The target is arsenate reductase from Candidatus Methylacidithermus pantelleriae: MEGKDDGSQKAGLILCTHNSARSQMAEGWLRHLAADKCEVHSAGTVATGVNPLAIRVMAEVGIDISGQHSKTLDRYLSESWDCVITVCDQANETCPHFPGVGKRLHWSIPDPTRTQTTKEKEMEVYRKVRDDIRAHVEELLIKEE

The starting design is a 73-residue minibinder with three helices: QYHDAEDYYELIVFLYKNGKLEEYFGKMMKRYEEELEDLKELGDEEEYEMYYKQKEMFKKFAKEVYENYKKEQ

The predicted pose of the binder on its target:
Amino acid sequence: MEGKDDGSQKAGLILCTHNSARSQMAEGWLRHLAADKCEVHSAGTVATGVNPLAIRVMAEVGIDISGQHSKTLDRYLSESWDCVITVCDQANETCPHFPGVGKRLHWSIPDPTRTQTTKEKEMEVYRKVRDDIRAHVEELLIKEE
Amino acid sequence: QYHDAEDYYELIVFLYKNGKLEEYFGKMMKRYEEELEDLKELGDEEEYEMYYKQKEMFKKFAKEVYENYKKEQ
């Protein structure tokens, strides 16, 4: 059974409905910008695989998220988290109770998977979401340190 | 369900053209194997089948891209 009982590093959980795009990008940004300060995981109410367009747009900025997992939150329900962050409104409304949550945050990030008229517009939406998430992560890290 | 075949193919082409496909392929395959193991432990047959199909599609497209782009020699 994997567990975390090291109190020297903050544990963060990022939630989205599908754990495929927004939460995966947020996990990637947190790992890239703050690996020495936190241990981060992400999960969803369903797990649909790491979104290939999310992998692509993160790779455009030099961040490799291809090694990350898409997972259901069931595996994290019994664990304690210093911070729980929801990145979509649906997850915020349905977020289950986590024991001992230190801080609860919500980032209202638009769903990049909505139908677009062209591939070019679709990619632009993913890039905008990628950069919006970076800004949220940077703001969080300033406030925490 | 939220990721169609075109998206996977486009990712593979992008990675190949940037010299990253072999590096990313290994990590993605390991990721799929771990995800399938986790879903088996949870007993979620529907999600297991979805991930399995995505893994097989990724393998197929990686092979197709290597074969197709070898012809550019």
């Amino acid at each position: 059974m994997e567990g975390k009982d090291d109190g020297s590093q903050k544990a963060g959980l990022i939630l989205c409905t599908h754990n495929s795009a927004r939460s995966q990008m947020a996990e990637g940004w947190l790992r890239h910008l703050a690996a020495d300060k936190c241990e981060v995981h992400s999960a969803g109410t369903v797990a649909t695989g790491v979104n290939p367009l999310a992998i692509r747009v993160m790779a455009e900025v030099g961040i490799d998220i291809s090694g990350q997992h898409s997972k259901t939150l069931d595996r994290y329900l019994s664990e304690s988290w210093d911070c729980v962050i929801t990145v979509c409104d649906q997850a915020n409304e349905t977020c289950p109770h986590f024991p001992g949550v230190g801080k609860r945050l919500h980032w209202s990030i638009p769903d990049p998977t909505r139908t677009q008229t062209t591939k070019e517009k679709e990619m632009e939406v993913y890039r905008k979401v990628r950069d919006d998430i970076r800004a949220h992560v940077e703001e969080l890290l300033i406030k925490e340190e | 369900q939220y990721h169609d075949a075109e998206d996977y193919y486009e990712l593979i082409v992008f990675l190949y053209k940037n010299g990253k496909l072999e590096e990313y392929f290994g990590k993605m395959m390991k990721r799929y194997e771990e995800e399938l193991e986790d879903l088996k432990e949870l007993g979620d047959e529907e999600e297991y089948e979805m991930y399995y199909k995505q893994k097989e599609m990724f393998k197929k497209f990686a092979k197709e891209v290597y074969e197709n782009y070898k012809k550019e020699q």

The site combines two target loops, Ala47 to Asn51 and Ile63 to Lys71, with the helix between them, which presents Pro52, Ile55, Arg56 and Ala59. Every structure here is a computed model, and every outcome is a prediction drawn from such models, not a measurement. Each round edits the best binder so far, the incumbent, and is judged against it.

## Round 1: Leu42→Arg

Leu42, on binder helix 2, has no steady target contact. With arginine here, the design is predicted to bind much more weakly, and no reliable complex emerges. Repulsion from nearby target Arg75 is conceivable, but the contacts do not explain the loss.

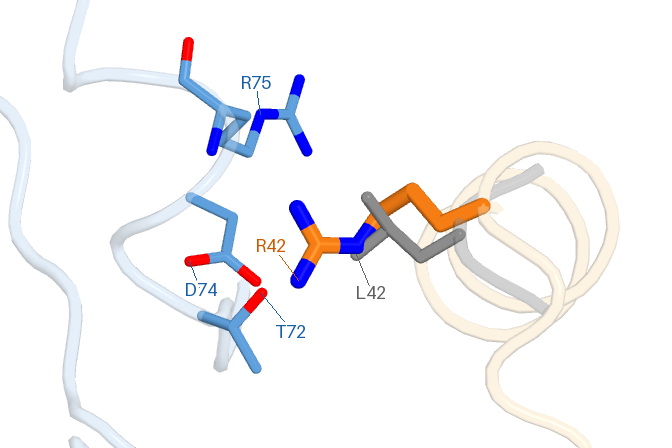
Leu42→Arg near target Thr72, Asp74 and Arg75, with the old side chain gray, the new one orange and target residues blue. Here and below, any dashes link polar atoms that lie close in one sampled model; some don't hold up in repeat predictions, and the text doesn't count them.

## Round 2: Asp7→Tyr

Asp7, on binder helix 1, rests against target Pro52 and Leu53 and forms a salt bridge with Lys119, close to the like-charged Glu122. Tyrosine is computed to be strongly unfavorable, leaving the binder's placement uncertain. Losing the charge pair probably matters.

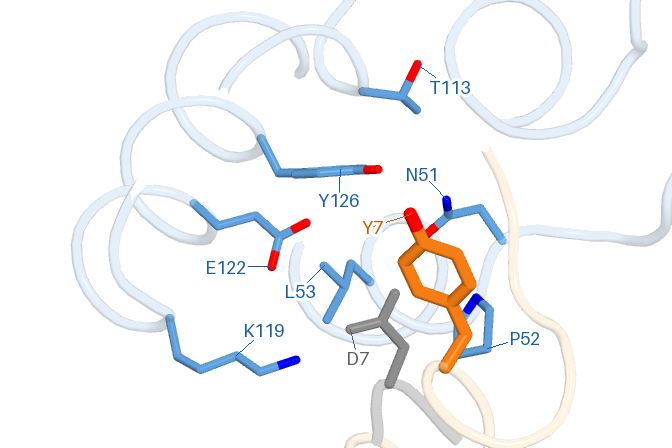
Asp7→Tyr beside target Pro52, Leu53, Lys119 and Glu122.

## Round 3: Asp38→Ser

Serine shortens and neutralizes a helix 2 side chain that has no consistent target partner. Predicted binding is much weaker. The model settles on no clear arrangement, and the starting contacts do not say why.

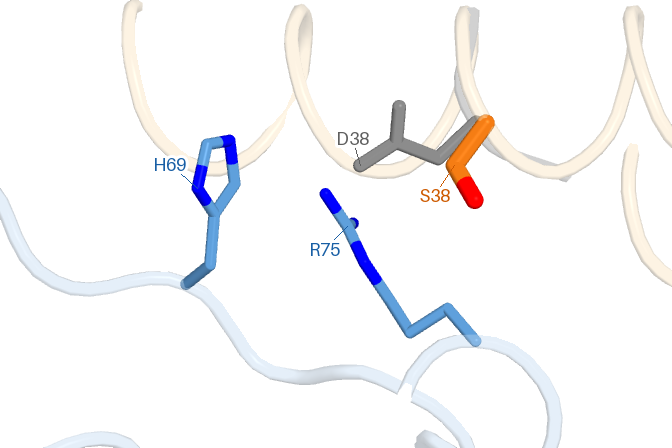
Asp38→Ser near target His69 and Arg75.

## Round 4: Tyr8→Asp/Tyr51→Lys

Binder Tyr8 leans on target Pro52, while Tyr51, on binder helix 3, hydrogen-bonds to the target backbone at Thr48, Gly49 and Ser70. The pair is computed to be highly unfavorable, with no dependable docking. Trading aromatic surfaces for charges probably costs packing, though either edit could be responsible.

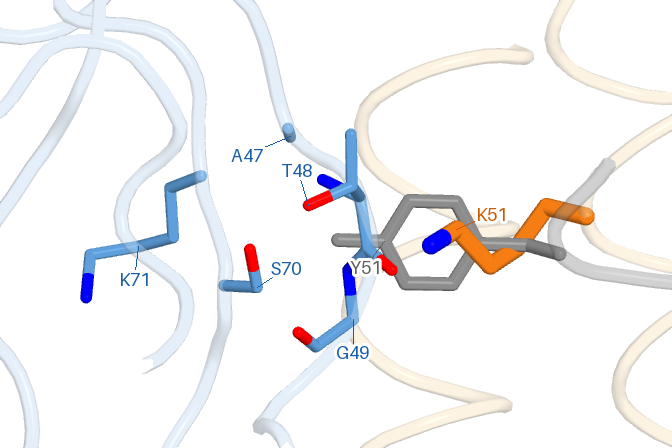
Tyr51→Lys beside target Thr48, Gly49 and Ser70.

## Round 5: Asp7→Asn

Asparagine keeps the shape of Asp7 but removes the charge that pairs with target Lys119. This variant is predicted to bind far more weakly and cannot be placed reliably. Since a close mimic fares poorly, as tyrosine does, the negative charge seems to be what counts.

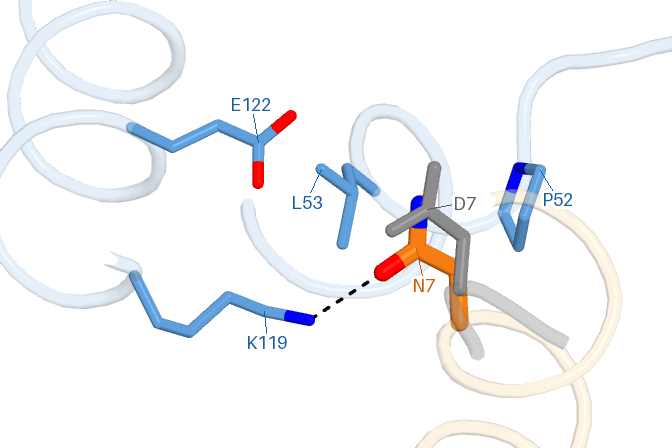
Asp7→Asn among target Pro52, Leu53, Lys119 and Glu122.

## Round 6: Glu35→Lys

Glu35, on helix 2, lies against target His69 and hydrogen-bonds to the backbone of Ser70. Reversing its charge is computed to be very unfavorable, and the complex becomes ill-defined. Lysine cannot accept a hydrogen bond and may be unwelcome near target Lys71.

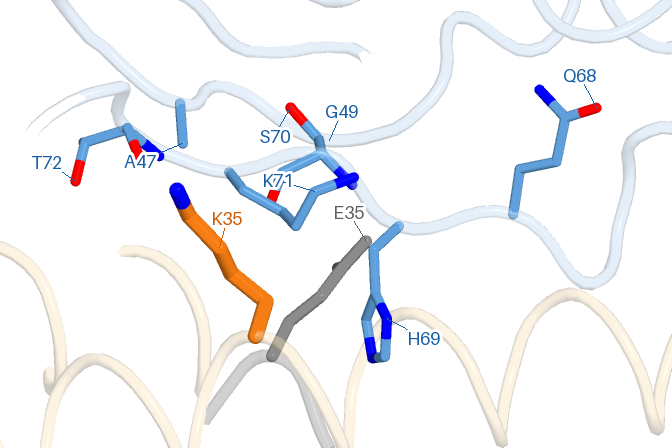
Glu35→Lys beside target His69, Ser70 and Lys71.

## Round 7: Tyr66→Glu

Binder Tyr66, on helix 3, makes no lasting contact with the target. The glutamate variant is predicted to bind more tightly and becomes the incumbent. Glu66 has no steady partner either, so any benefit is presumably indirect, perhaps through overall charge or helix stability.

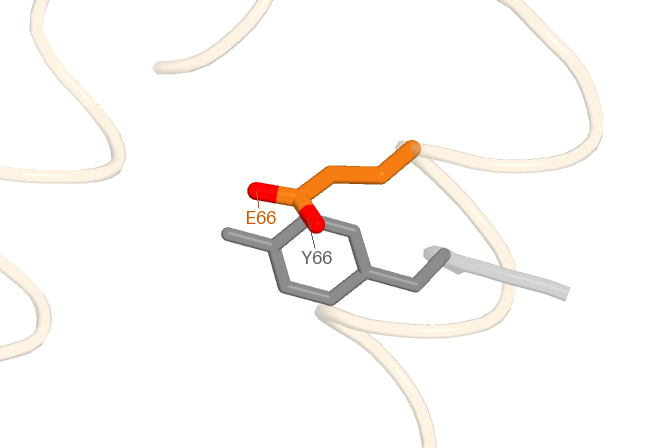
Tyr66→Glu, with no target residue close enough to draw.

## Round 8: Tyr51→Ser

In the new incumbent, Tyr51 only grazes target Ala47, Thr48 and Gly49. Serine is computed to be strongly unfavorable and yields no trustworthy complex. The ring may matter more than its light contacts suggest, by reaching the target loop or supporting the binder's fold.

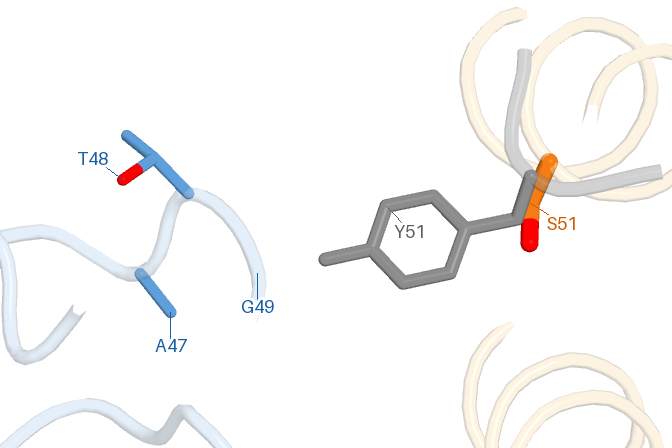
Tyr51→Ser near target Ala47, Thr48 and Gly49.

## Round 9: Tyr2→Lys

Tyr2, in the binder's opening loop, brushes target Thr48. Predicted binding is essentially unchanged, and the incumbent stays. Lys2 finds no steady partner, while binder His3 loses its hydrogen bond to target Gly49 and its packing against Asn51 and Pro52. Those particular histidine contacts apparently contribute little.

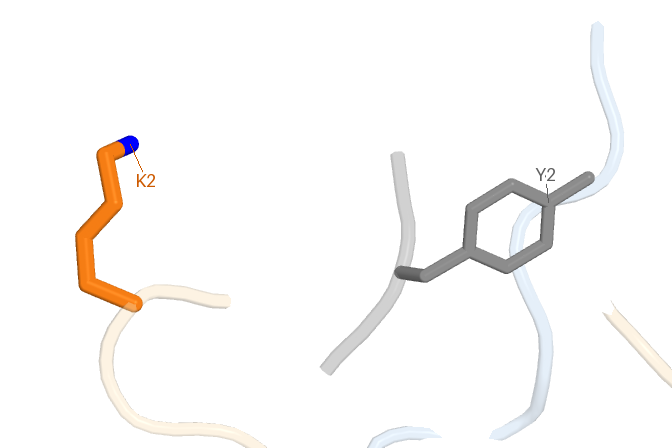
Tyr2→Lys, with no target residue near enough to show.

## Round 10: Phe14→Gln

Phe14, on helix 1, lies across target Arg56 and Glu60. With glutamine, the binder is predicted to bind much more weakly, and its position is unresolved. A flexible amide probably cannot cover the carbon stems of those charged side chains as a nonpolar ring does.

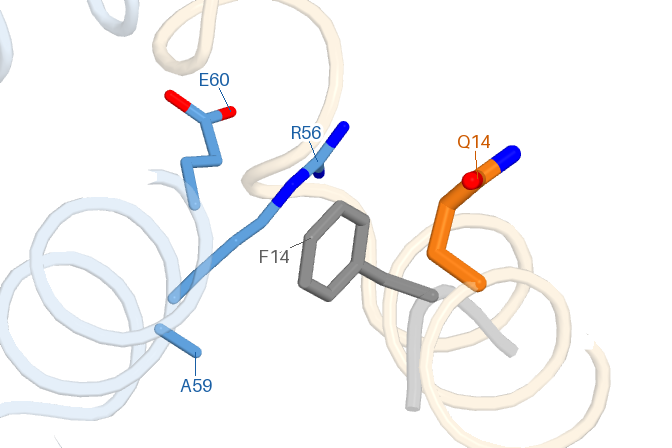
Phe14→Gln facing target Arg56, Ala59 and Glu60.

## Round 11: Leu11→Asp

Leu11, on helix 1, nestles among target Pro52, Ile55 and Arg56. Aspartate is computed to be severely unfavorable, giving no convincing bound structure. The likely cost is stripping water from a charge in a largely nonpolar spot.

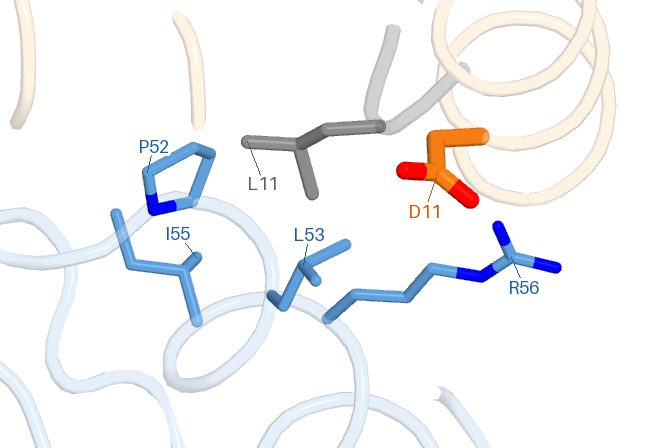
Leu11→Asp against target Pro52, Ile55 and Arg56.

## Round 12: Tyr8→Pro/Glu34→Ala

Binder Tyr8 touches target Pro52, and Glu34, on helix 2, hydrogen-bonds to target His69. Predicted binding falls sharply, with no well-defined complex. Proline may distort helix 1 and alanine gives up the hydrogen bond, but the two effects cannot be separated.

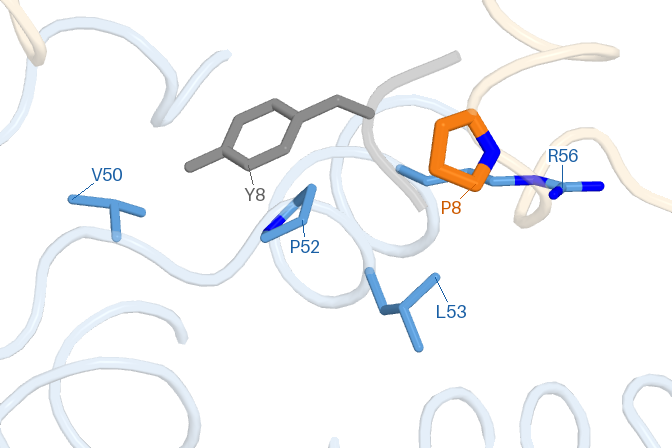
Tyr8→Pro near target Val50, Pro52, Leu53 and Arg56.

## Round 13: Phe14→His

Histidine offers a different aromatic ring where Phe14 meets target Arg56 and Glu60. The edit is computed to be highly unfavorable, and docking is uncertain. Aromaticity alone seems insufficient, since this ring is smaller and more polar.

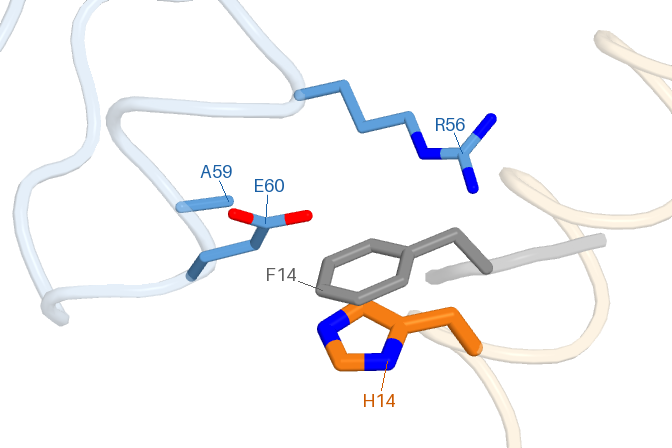
Phe14→His beside target Arg56, Ala59 and Glu60.

## Round 14: Tyr24→Phe/Glu34→Gln

Tyr24, on helix 2, sits against target Ile55, Ala59, Asp64 and Ser66, while binder Glu34 bonds to target His69. The variant is predicted to bind more weakly. Phe24 keeps the other contacts but loses Ser66, and Gln34 lets go of His69. The missing hydroxyl, the missing charge or both may be responsible.

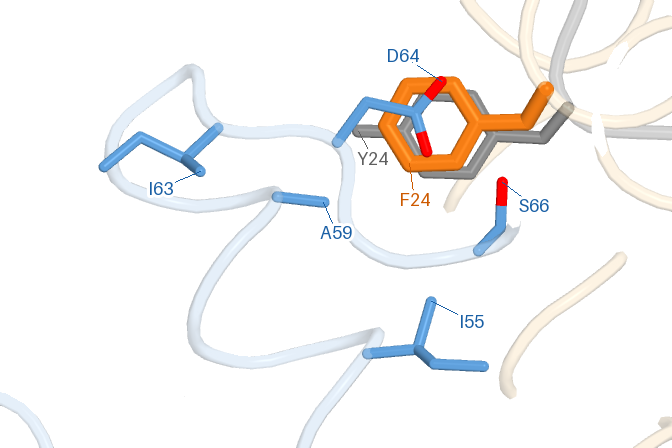
Tyr24→Phe among target Ile55, Ala59, Asp64 and Ser66.

## Round 15: Tyr2→Ser/Leu11→Tyr

Tyr2 skims target Thr48, and Leu11 fits against target Pro52, Ile55 and Arg56. Together the edits are computed to be very unfavorable, with no reliable placement. Because position 2 tolerates lysine, crowding by Tyr11 is a plausible cause, although it is not tested alone.

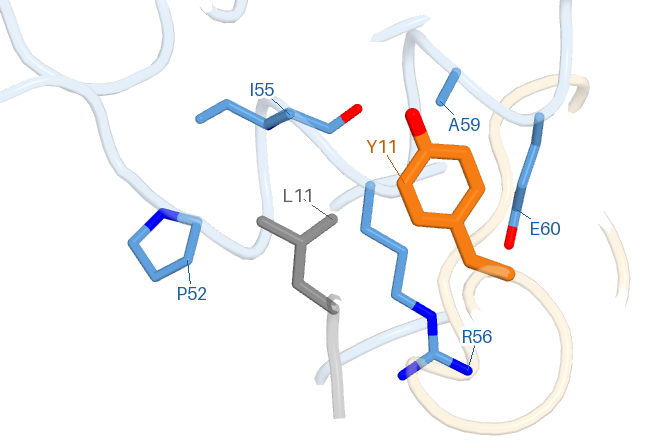
Leu11→Tyr facing target Pro52, Ile55 and Arg56.

## Round 16: His3→Phe

His3, in the binder's opening loop, hydrogen-bonds to the target backbone at Thr48 and Gly49 and touches Asn51 and Pro52. Phenylalanine is computed to be favorable and is carried forward alongside Glu66. Its ring contacts target Ser20 and the whole stretch from Thr48 to Pro52. Broader packing appears to outweigh the lost hydrogen bonds.

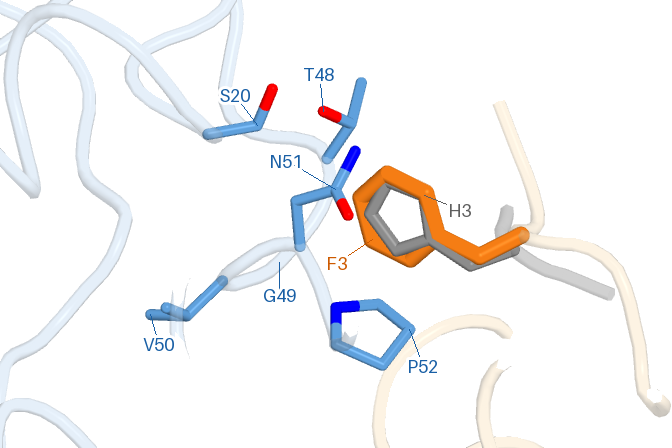
His3→Phe beside target Ser20 and Thr48 through Pro52.

## Round 17: Phe14→Tyr/Glu34→Arg

Phe14 now covers target Arg56, Ala59 and Glu60, while Glu34 only just reaches target His69. The double edit is predicted to weaken binding. Tyr14 retains Arg56 and Glu60 but loses Ala59, and Arg34 scarcely meets His69. The added hydroxyl may shift the ring, though the charge reversal could also contribute.

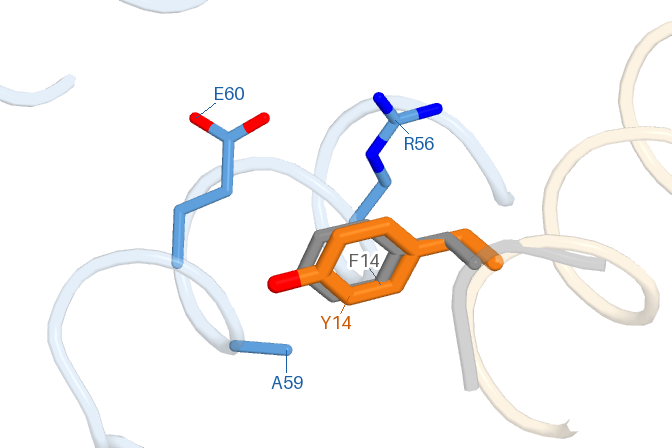
Phe14→Tyr against target Arg56, Ala59 and Glu60.

## Round 18: Arg31→Ala/Leu42→Arg

Arg31, on helix 2, hydrogen-bonds to the target backbone at Ser66 and Gln68 and lies along Gly67 and His69. Binder Leu42 has no steady partner. The variant is predicted to bind more tightly, and both edits enter the incumbent.

Ala31 touches only target Gly67, and Arg42 sits near the like-charged target Arg75. Binder Met28 gains packing with target Ile55, and binder Glu34 with target His69. Binder Glu35 trades its His69 packing for a salt bridge to target Arg75, while Phe14 loses target Ala59. A smaller residue at 31 may let helix 2 settle differently. Arg42 alone is strongly unfavorable in the round 1 prediction, but the background differs and Ala31 is never tested alone, so the credit belongs to the pair.

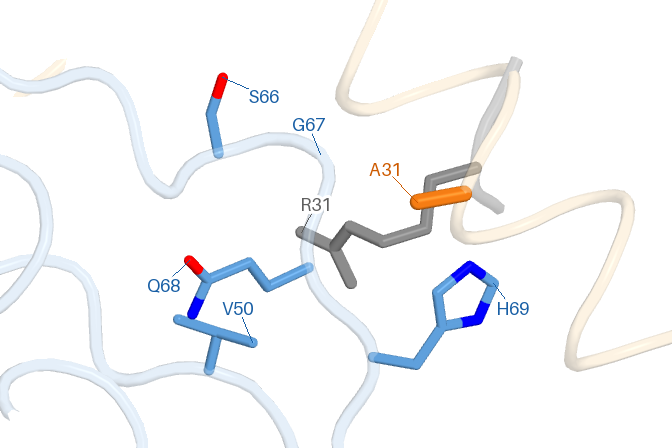
Arg31→Ala beside target Ser66, Gly67, Gln68 and His69.

## Round 19: Tyr24→Ala/Glu34→Arg

Tyr24 spans target Ile55, Ala59, Asp64 and Ser66, and Glu34 both touches and hydrogen-bonds to target His69. This combination is computed to be strongly unfavorable. Ala24 hardly reaches Asp64 and Ser66, and Arg34 merely grazes His69. Binder Glu35 picks up His69, but Tyr51 loses its contact with target Ala47 and a hydrogen bond to Ser70. The drop exceeds that of round 17, which shares Arg34, suggesting that the missing ring contributes.

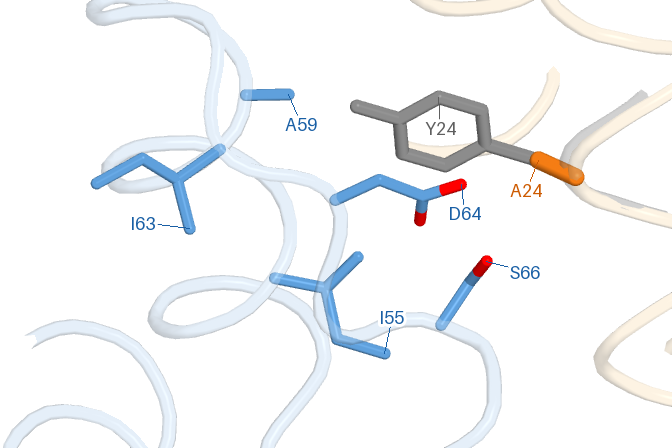
Tyr24→Ala facing target Ile55, Ala59, Asp64 and Ser66.

## What the target wants

The best design carries His3→Phe/Arg31→Ala/Leu42→Arg/Tyr66→Glu, has a confidently modeled interface, and is predicted to bind far more tightly than the start. Its sequence is: QYFDAEDYYELIVFLYKNGKLEEYFGKMMKAYEEELEDLKERGDEEEYEMYYKQKEMFKKFAKEVEENYKKEQ

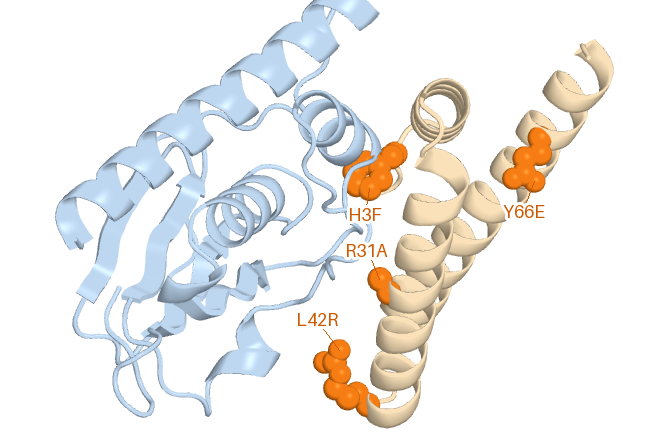
The final complex, with the target pale blue, the binder pale orange and side chains that differ from the start as orange spheres.

The predictions favor closely fitted packing around the target helix and the loop before it: phenylalanine at binder positions 3 and 14, leucine at 11, and tyrosine at 24 and 51. Binder Tyr8 also rests on target Pro52, though, like Tyr24, it is changed only in double edits.

Around this core they favor acidic side chains. Binder Asp7 pairs with target Lys119, Glu34 with target His69, and Glu35 and Asp38 with target Arg75. Alanine at binder position 31 suits the loop at target Gly67, at least alongside Arg42, and glutamate is favored at binder position 66, away from the interface.

The models argue against removing or reversing the interface acids, making position 14 more polar, putting charge or bulk at 11, and replacing the rings at 24 and 51 with small side chains.